Designing a minibinder against proteasome subunit beta

The starting design is a helical minibinder of 64 residues that lies against a mostly helical patch of proteasome subunit beta. All structures and binding effects here are computed and would need testing by experiment.

Target sequence: MAAPSRNPIVTGTSVLAIKFDGGVVIAADTLGSYGSLARFRDIRRLVSVGNQTVVGASGDVADFHSMKDTLDELEVENREYDDEHTIKPKAIFSFLTRVLYNRRSRMNPLWNSFVVAGVQDGEPFLGTTDKVGVAFTEDTIATGYGAYIALPLLRNALESNDGPLTRDQAVAEIEKCCKVLFYRDARSLNRYEVAVITAAGVEMFEPKAMETDWSIATMVRGYE

Starting binder: RLKNMTDEELRKKFLEILEEFKNVPEEEREKYWIKMYILINRMEDPEVWDKSEDELEKVEEEMQ

Predicted starting complex, target first:
């Protein structure tokens, strides 16, 4: 009897990202779920690639680590030319999209949605690419359940603001969305990682707990 | 050596690698994508970059 097709085992939920004036903010909680079980609470789902890009992953954690190994190989080979070029966000996005497509064509998909956040030539870059062949760029991105809950909030923040968001406004909006996801998404954790990318480089913050709002907690997640 | 290469010189190397790629088994394609994206990443003209990616996509469709 043939073995069943590959299934994800330990998974991460939403990745959230939003552009601001001169950069991008990207965030994810540090939860690795095994089915409905909150199994691992310190899984990093954001990785920097060079000094201009952060990649965030939803889906299978092992497949994300495999992709990180591939991105490390790209960086190592690029660095061997010793000519001060870094791999740009657009190149990383296109490269990931081809890897995902190839794995899908070989019937061995990477079980992920990736978010690519960076700055290229002084302009923010934000894109998403996944195992089903969806690939696009936008000013706001949310994966998983975040697409239903957080994405409308992120879009409203951009559309209601007079001009582009500042860095601090974008971070505040992302953190607000992380709080809402903690209260609404059963596969989330009150511990999240944030990265900010500007022309100056990548700033990765240590994971932290969101400040809880007791009125929201009584409606959804207070019992856990 | 890629230092100080023009877009024209980068494209010449890219096209050489792309020609080799046409006959590469699936399990070796990733190494060729790495080589090609290192070259594309160095292209300064967005039109040259986009043309190179379009050519790669076309070759991949033909390899199906």
């Amino acid at each position: 009897m043939a073995a069943p097709s590959r299934n994800p085992i330990v998974t991460g939920t939403s990745v959230l990202a939003i552009k601001f004036d001169g950069g991008v903010v990207i965030a994810a909680d540090t939860l690795g779920s095994y089915g409905s079980l909150a199994r691992f609470r310190d899984i990093r789902r954001l990785v920097s690639v060079g000094n201009q890009t952060v990649v965030g992953a939803s889906g299978d954690v092992a497949d994300f680590h495999s992709m990180k190994d591939t991105l490390d190989e790209l960086e190592v080979e690029n660095r061997e030319y010793d000519d001060e070029h870094t791999i740009k966000p657009k190149a990383i996005f296109s490269f990931l999209t081809r890897v995902l497509y190839n794995r899908r064509s070989r019937m061995n998909p990477l079980w992920n949605s990736f978010v690519v956040a960076g700055v290229q030539d002084g302009e923010p870059f934000l894109g998403t690419t996944d195992k089903v062949g969806v690939a696009f760029t936008e000013d706001t991105i949310a994966t998983g359940y975040g697409a239903y809950i957080a994405l409308p909030l992120l879009r409203n923040a951009l559309e209601s603001n007079d001009g582009p968001l500042t860095r601090d406004q974008a971070v505040a909006e992302i953190e607000k969305c992380c709080k809402v996801l903690f209260y609404r998404d059963a596969r989330s954790l009150n511990r999240y990682e944030v990265a900010v990318i500007t022309a100056a480089g990548v700033e990765m913050f240590e994971p932290k707990a969101m400040e809880t709002d007791w009125s929201i907690a009584t409606m959804v997640r207070g019992y856990e | 050596r890629l230092k100080n290469m023009t877009d024209e010189e980068l494209r010449k190397k890219f096209l050489e690698i792309l020609e080799e790629f046409k006959n590469v088994p699936e399990e070796e394609r990733e190494k060729y994508w790495i080589k090609m994206y290192i070259l594309i990443n160095r292209m300064e003209d967005p039109e040259v970059w986009d043309k190179s990616e379009d050519e790669l996509e076309k070759v991949e469709e033909e390899m199906q």

The binder's second helix sets Trp33, Ile34, Tyr37 and Ile38 against a surface that includes target Leu74, Tyr81, Phe95 and Val99, while its Asn41 and Arg42 meet a target loop. The third helix runs past target Lys90, Ser94 and Arg98. Each mutant changes the binder and is compared with the working design, the best so far.

Does E60H strengthen the binder's hold on the target?

Prediction: Yes, it strengthens binding. Glu60, in the third helix, forms a salt bridge with target Arg98. His60 hydrogen-bonds to Arg98 and Asn102 and rests against Tyr101 and Asn102, so a compact polar ring seems to engage more of this patch. Binder Glu57 takes over the bridge to Arg98, although binder Tyr37 loses its hydrogen bond there. E60H joins the working design.

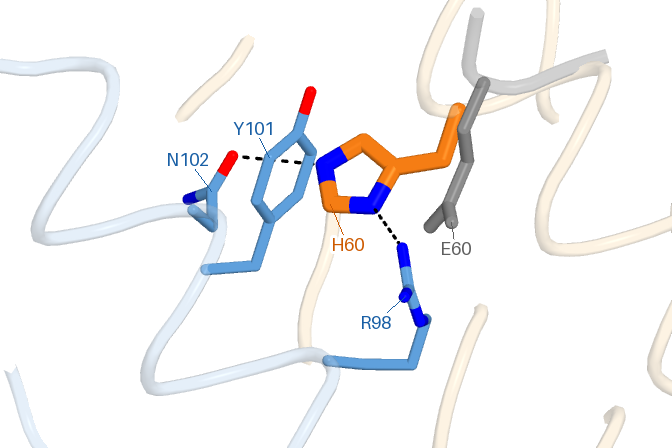
E60H with target Arg98, Tyr101 and Asn102, showing the old side chain in gray, the new in orange and target residues in blue. Each close-up shows one of several predicted models, with close polar atoms joined by dashes; the text follows the consensus of the predictions, so the two can differ.

What is the verdict on Q64N?

Prediction: Neutral. The binder's final residue trades contact with target Tyr101 and Ser105 for a hydrogen bond to Ser105, apparently an even exchange. Gln64 stays.

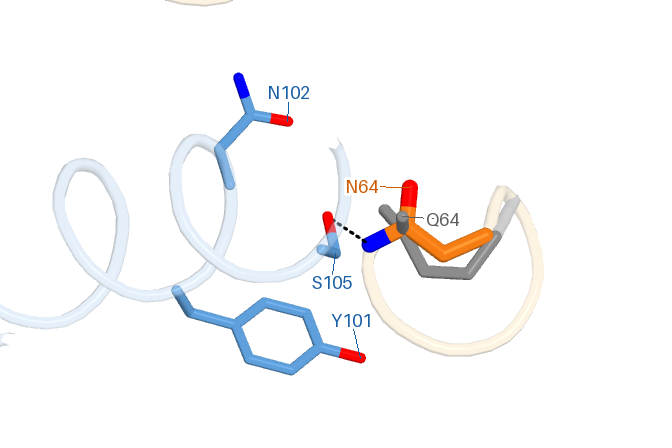
Q64N with target Tyr101, Asn102 and Ser105.

Would I regret ordering E26V, binding-wise?

Prediction: Not really; binding is about the same. Glu26, in the second helix, touches target Arg106 and forms a salt bridge with it. Valine keeps only the touch, suggesting that the charge pair adds little. Glu26 stays.

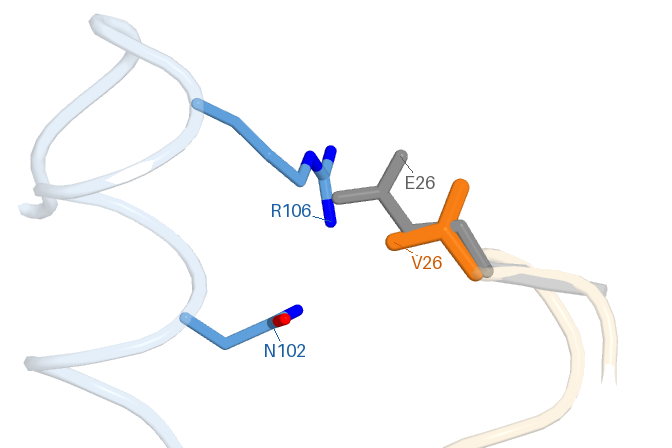
E26V with target Asn102 and Arg106.

Does E53H tighten the binder's grip?

Prediction: No, binding gets far weaker. Glu53, in the third helix, hydrogen-bonds to target Ser94. With histidine, the binder cannot be placed reliably, so new contacts are unknown. A ring may fit poorly where a flexible acid lies near target Lys90 and Arg98. The change is dropped.

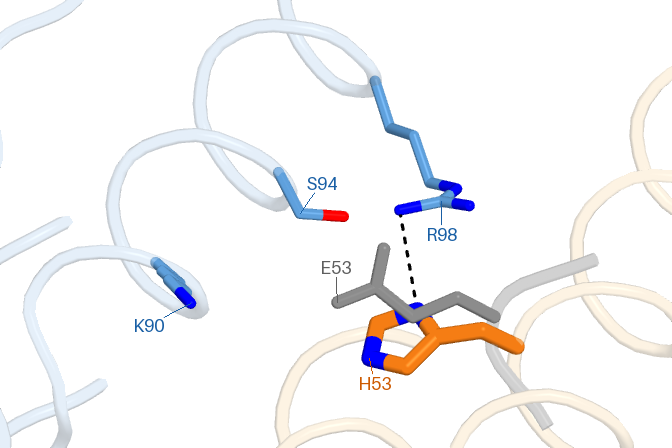
E53H with target Lys90, Ser94 and Arg98.

What is the verdict on H60Y?

Prediction: Strongly detrimental. Tyr60 makes no lasting contact, forfeiting histidine's hydrogen bonds to target Arg98 and Asn102. The binder shifts, gaining some second-helix contacts but losing the bridge from its Asp50 to target Lys90. The larger ring probably cannot fit as histidine does. His60 stays.

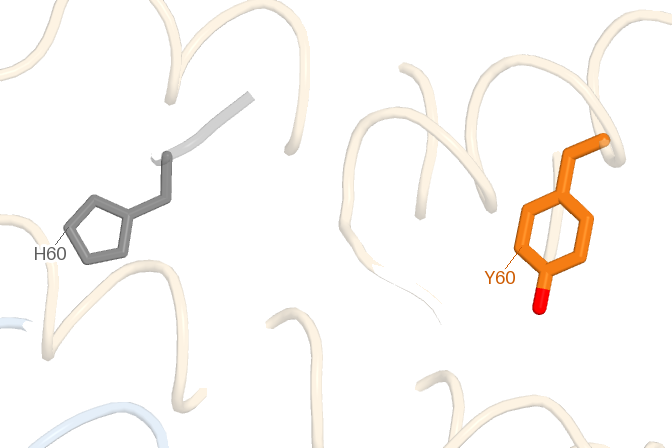
H60Y, with the old binder laid onto the new pose and no target residue near enough to draw.

Would I regret ordering L2M?

Prediction: Not really; binding barely moves. Either hydrophobic side chain, in the binder's opening loop, leans on target Tyr81. Binder Arg42 also reaches that ring in the mutant, to no evident benefit. Leu2 stays.

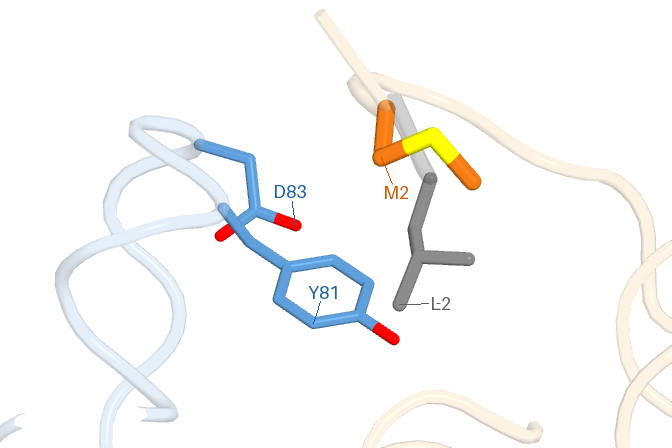
L2M with target Tyr81 and Asp83.

Do E30K, E53V and Q64M together strengthen binding?

Prediction: No, binding gets weaker. Lys30, in the second helix, replaces a like-charge pairing with target Glu73 by a salt bridge and touches Thr70. However, Val53 only grazes target Ser94, losing the hydrogen bond, and Met64 keeps Ser105 but leaves Tyr101. Binder Trp33 also loses target Arg98. The losses may outweigh the better charge match, but no single change can be blamed. None is kept.

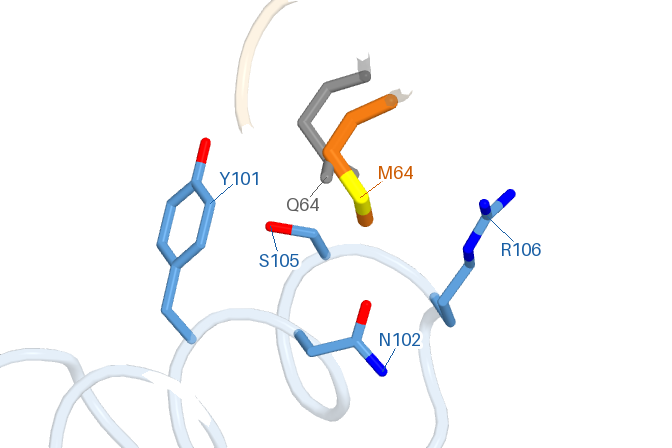
Q64M with target Tyr101, Asn102, Ser105 and Arg106.

What is the verdict on E26Q, W33H and I38L together?

Prediction: Detrimental. All lie in the second helix. Gln26 touches target Arg106 without the salt bridge, while Leu38 keeps isoleucine's partners and adds target Ile87. His33 retains target Phe95 and Arg98 but loses tryptophan's reach to Val99 and Asn102. A smaller, polar ring on this hydrophobic surface is a plausible cause, though it is not tested alone. The set is dropped.

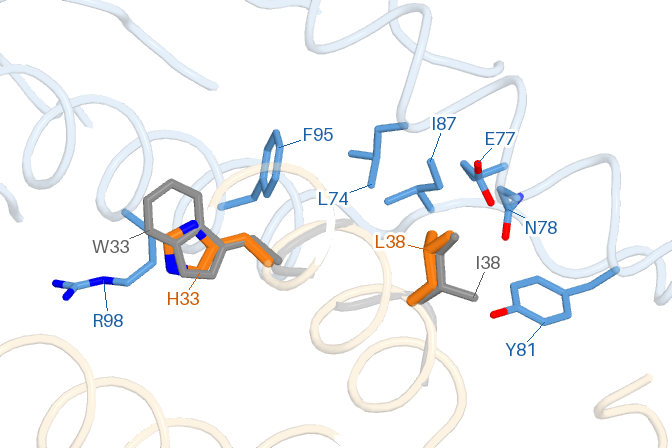
I38L and W33H with target Leu74, Glu77, Asn78, Tyr81, Ile87, Phe95 and Arg98.

Would I regret ordering W33F, N41D and E57K together?

Prediction: No, binding improves. Phe33 covers the same target residues as tryptophan: Phe95, Arg98, Val99 and Asn102. Asp41 swaps a hydrogen bond to the backbone of target Thr86 for one to His85, still holding the Lys88 backbone. Lys57 stays against target Arg98 but gives up the salt bridge. Elsewhere, binder Lys35 pairs with target Glu77, and binder Glu53 loses its hydrogen bond to Ser94. An acid may suit the loop around His85 and Lys88, but the credit belongs to the set. All three join the working design.

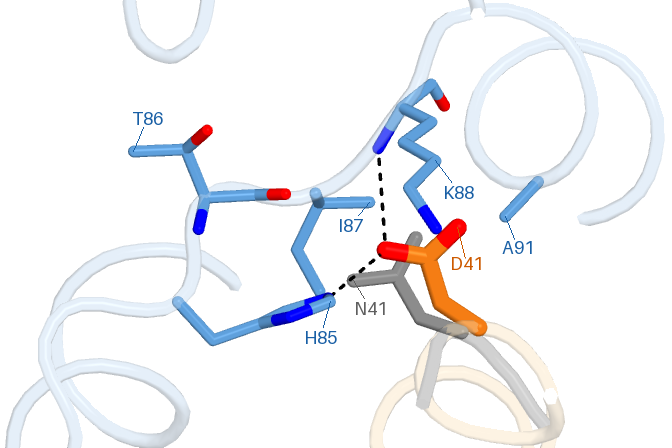
N41D with target His85, Thr86, Ile87, Lys88 and Ala91.

Does K35M strengthen the binder's hold?

Prediction: No, binding stays roughly where it is. Methionine loses this second-helix position's salt bridge to target Glu77 and finds no steady partner. A new bridge from binder Asp41 to target Lys88 may compensate. Lys35 stays.

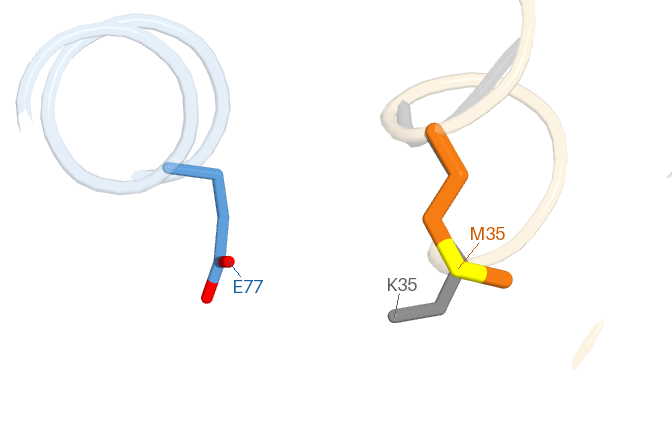
K35M with target Glu77.

What is the verdict on R42W?

Prediction: Neutral. Like arginine, tryptophan hydrogen-bonds to target Asn78 and lies against His85. It exchanges the Asp83 salt bridge for contact with Asp82, and binder Asp41 again pairs with target Lys88. Positive charge seems optional here. Arg42 stays.

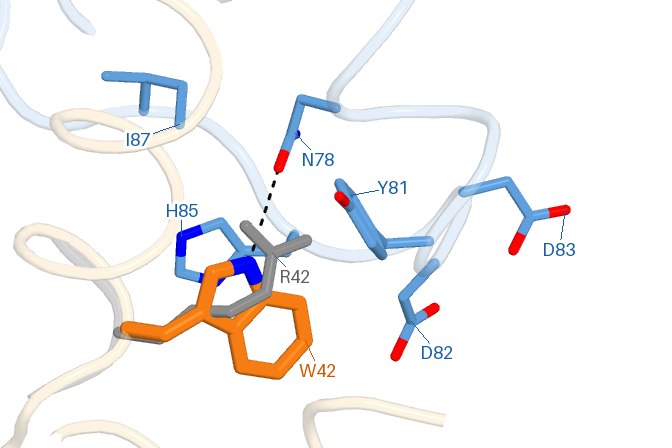
R42W with target Asn78, Tyr81, Asp82, Asp83, His85 and Ile87.

Would I regret ordering W49F?

Prediction: Not really; binding is essentially unchanged. Either ring, in the third helix, sits against target Lys90 and Ala91, so the smaller seems sufficient. Binder Glu53 regains its hydrogen bond to target Ser94 without a clear payoff. Trp49 stays.

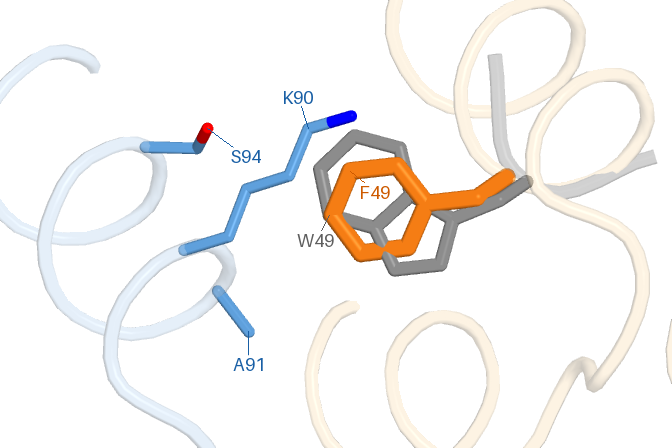
W49F with target Lys90, Ala91 and Ser94.

Does E26P tighten the binder's grip?

Prediction: No, binding holds about level. Glu26 now only touches target Arg106; proline does likewise and adds a backbone hydrogen bond to Asn102. Proline often disrupts helices but is probably tolerated this near the start of one. Glu26 stays.

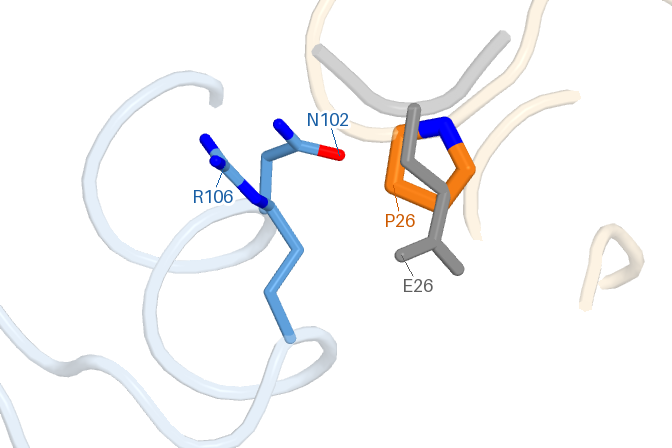
E26P with target Asn102 and Arg106.

What is the verdict on E9Q, E26P and K35R together?

Prediction: Neutral. Position 9, in the first helix, has no steady target contact either way. Pro26 repeats its contacts with target Asn102 and Arg106. Arg35 keeps the positive charge yet loses the bridge to target Glu77, again suggesting that this pair is dispensable. None is kept.

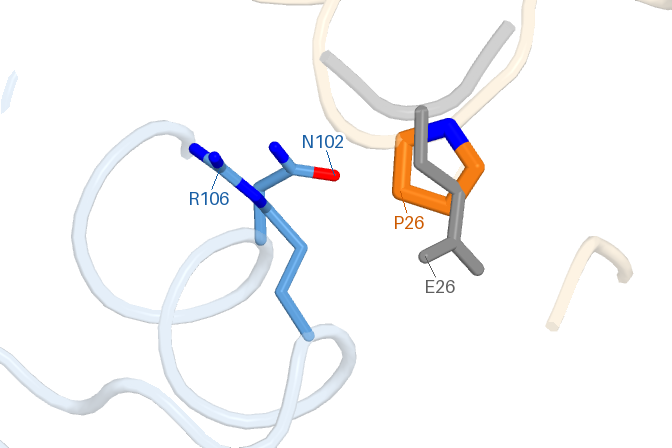
E26P with target Asn102 and Arg106.

Would I regret ordering I34R?

Prediction: Not really; binding is much the same. Arginine preserves isoleucine's contacts with target Glu73, Leu74, Glu77 and Phe95 and adds salt bridges to both glutamates. Binder Lys35 loses its own bridge to Glu77, so the charge pairing may be largely relocated. Ile34 stays.

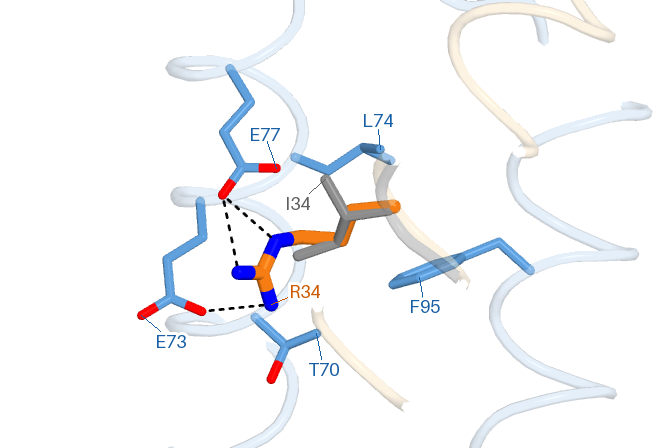
I34R with target Thr70, Glu73, Leu74, Glu77 and Phe95.

The best design overall carries W33F, N41D, E57K and E60H. It has a confidently modelled interface and is predicted to bind better than the start.

Final binder: RLKNMTDEELRKKFLEILEEFKNVPEEEREKYFIKMYILIDRMEDPEVWDKSEDELKKVHEEMQ

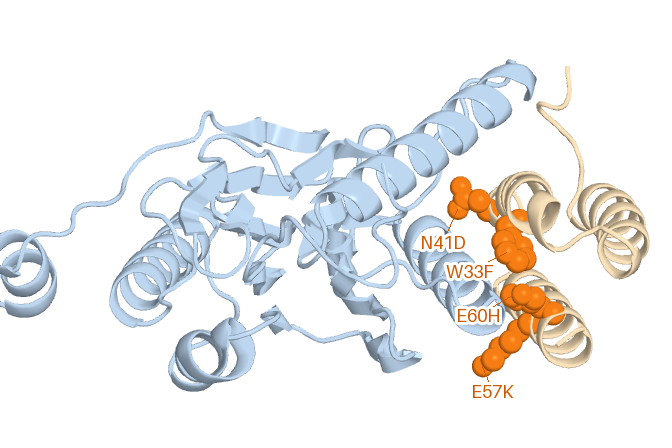
The final complex, with the target pale blue, the binder pale orange and side chains that differ from the start as orange spheres.

For this target, the predictions favor a second helix that covers target Leu74, Tyr81, Phe95 and Val99 with binder Phe33, Ile34, Tyr37 and Ile38. Position 33 appears to suit a large hydrophobic ring, while 34 also accepts arginine. Tyr37 is never varied, so its role is inferred from contacts. At the target loop, the favored design uses Asp41, supported only together with Phe33 and Lys57, and either arginine or tryptophan at 42.

On the binder's third helix, the predictions favor histidine at 60, hydrogen-bonding to target Arg98 and Asn102, and keeping glutamate at 53 beside Ser94. Either tryptophan or phenylalanine serves at 49. Binder positions 2, 26, 35 and 64 tolerate some variation.

The predictions argue most strongly against Tyr60 and His53, and more tentatively against His33 and Val53, which appear only in combinations. Extra salt bridges alone give no assurance of better predicted binding.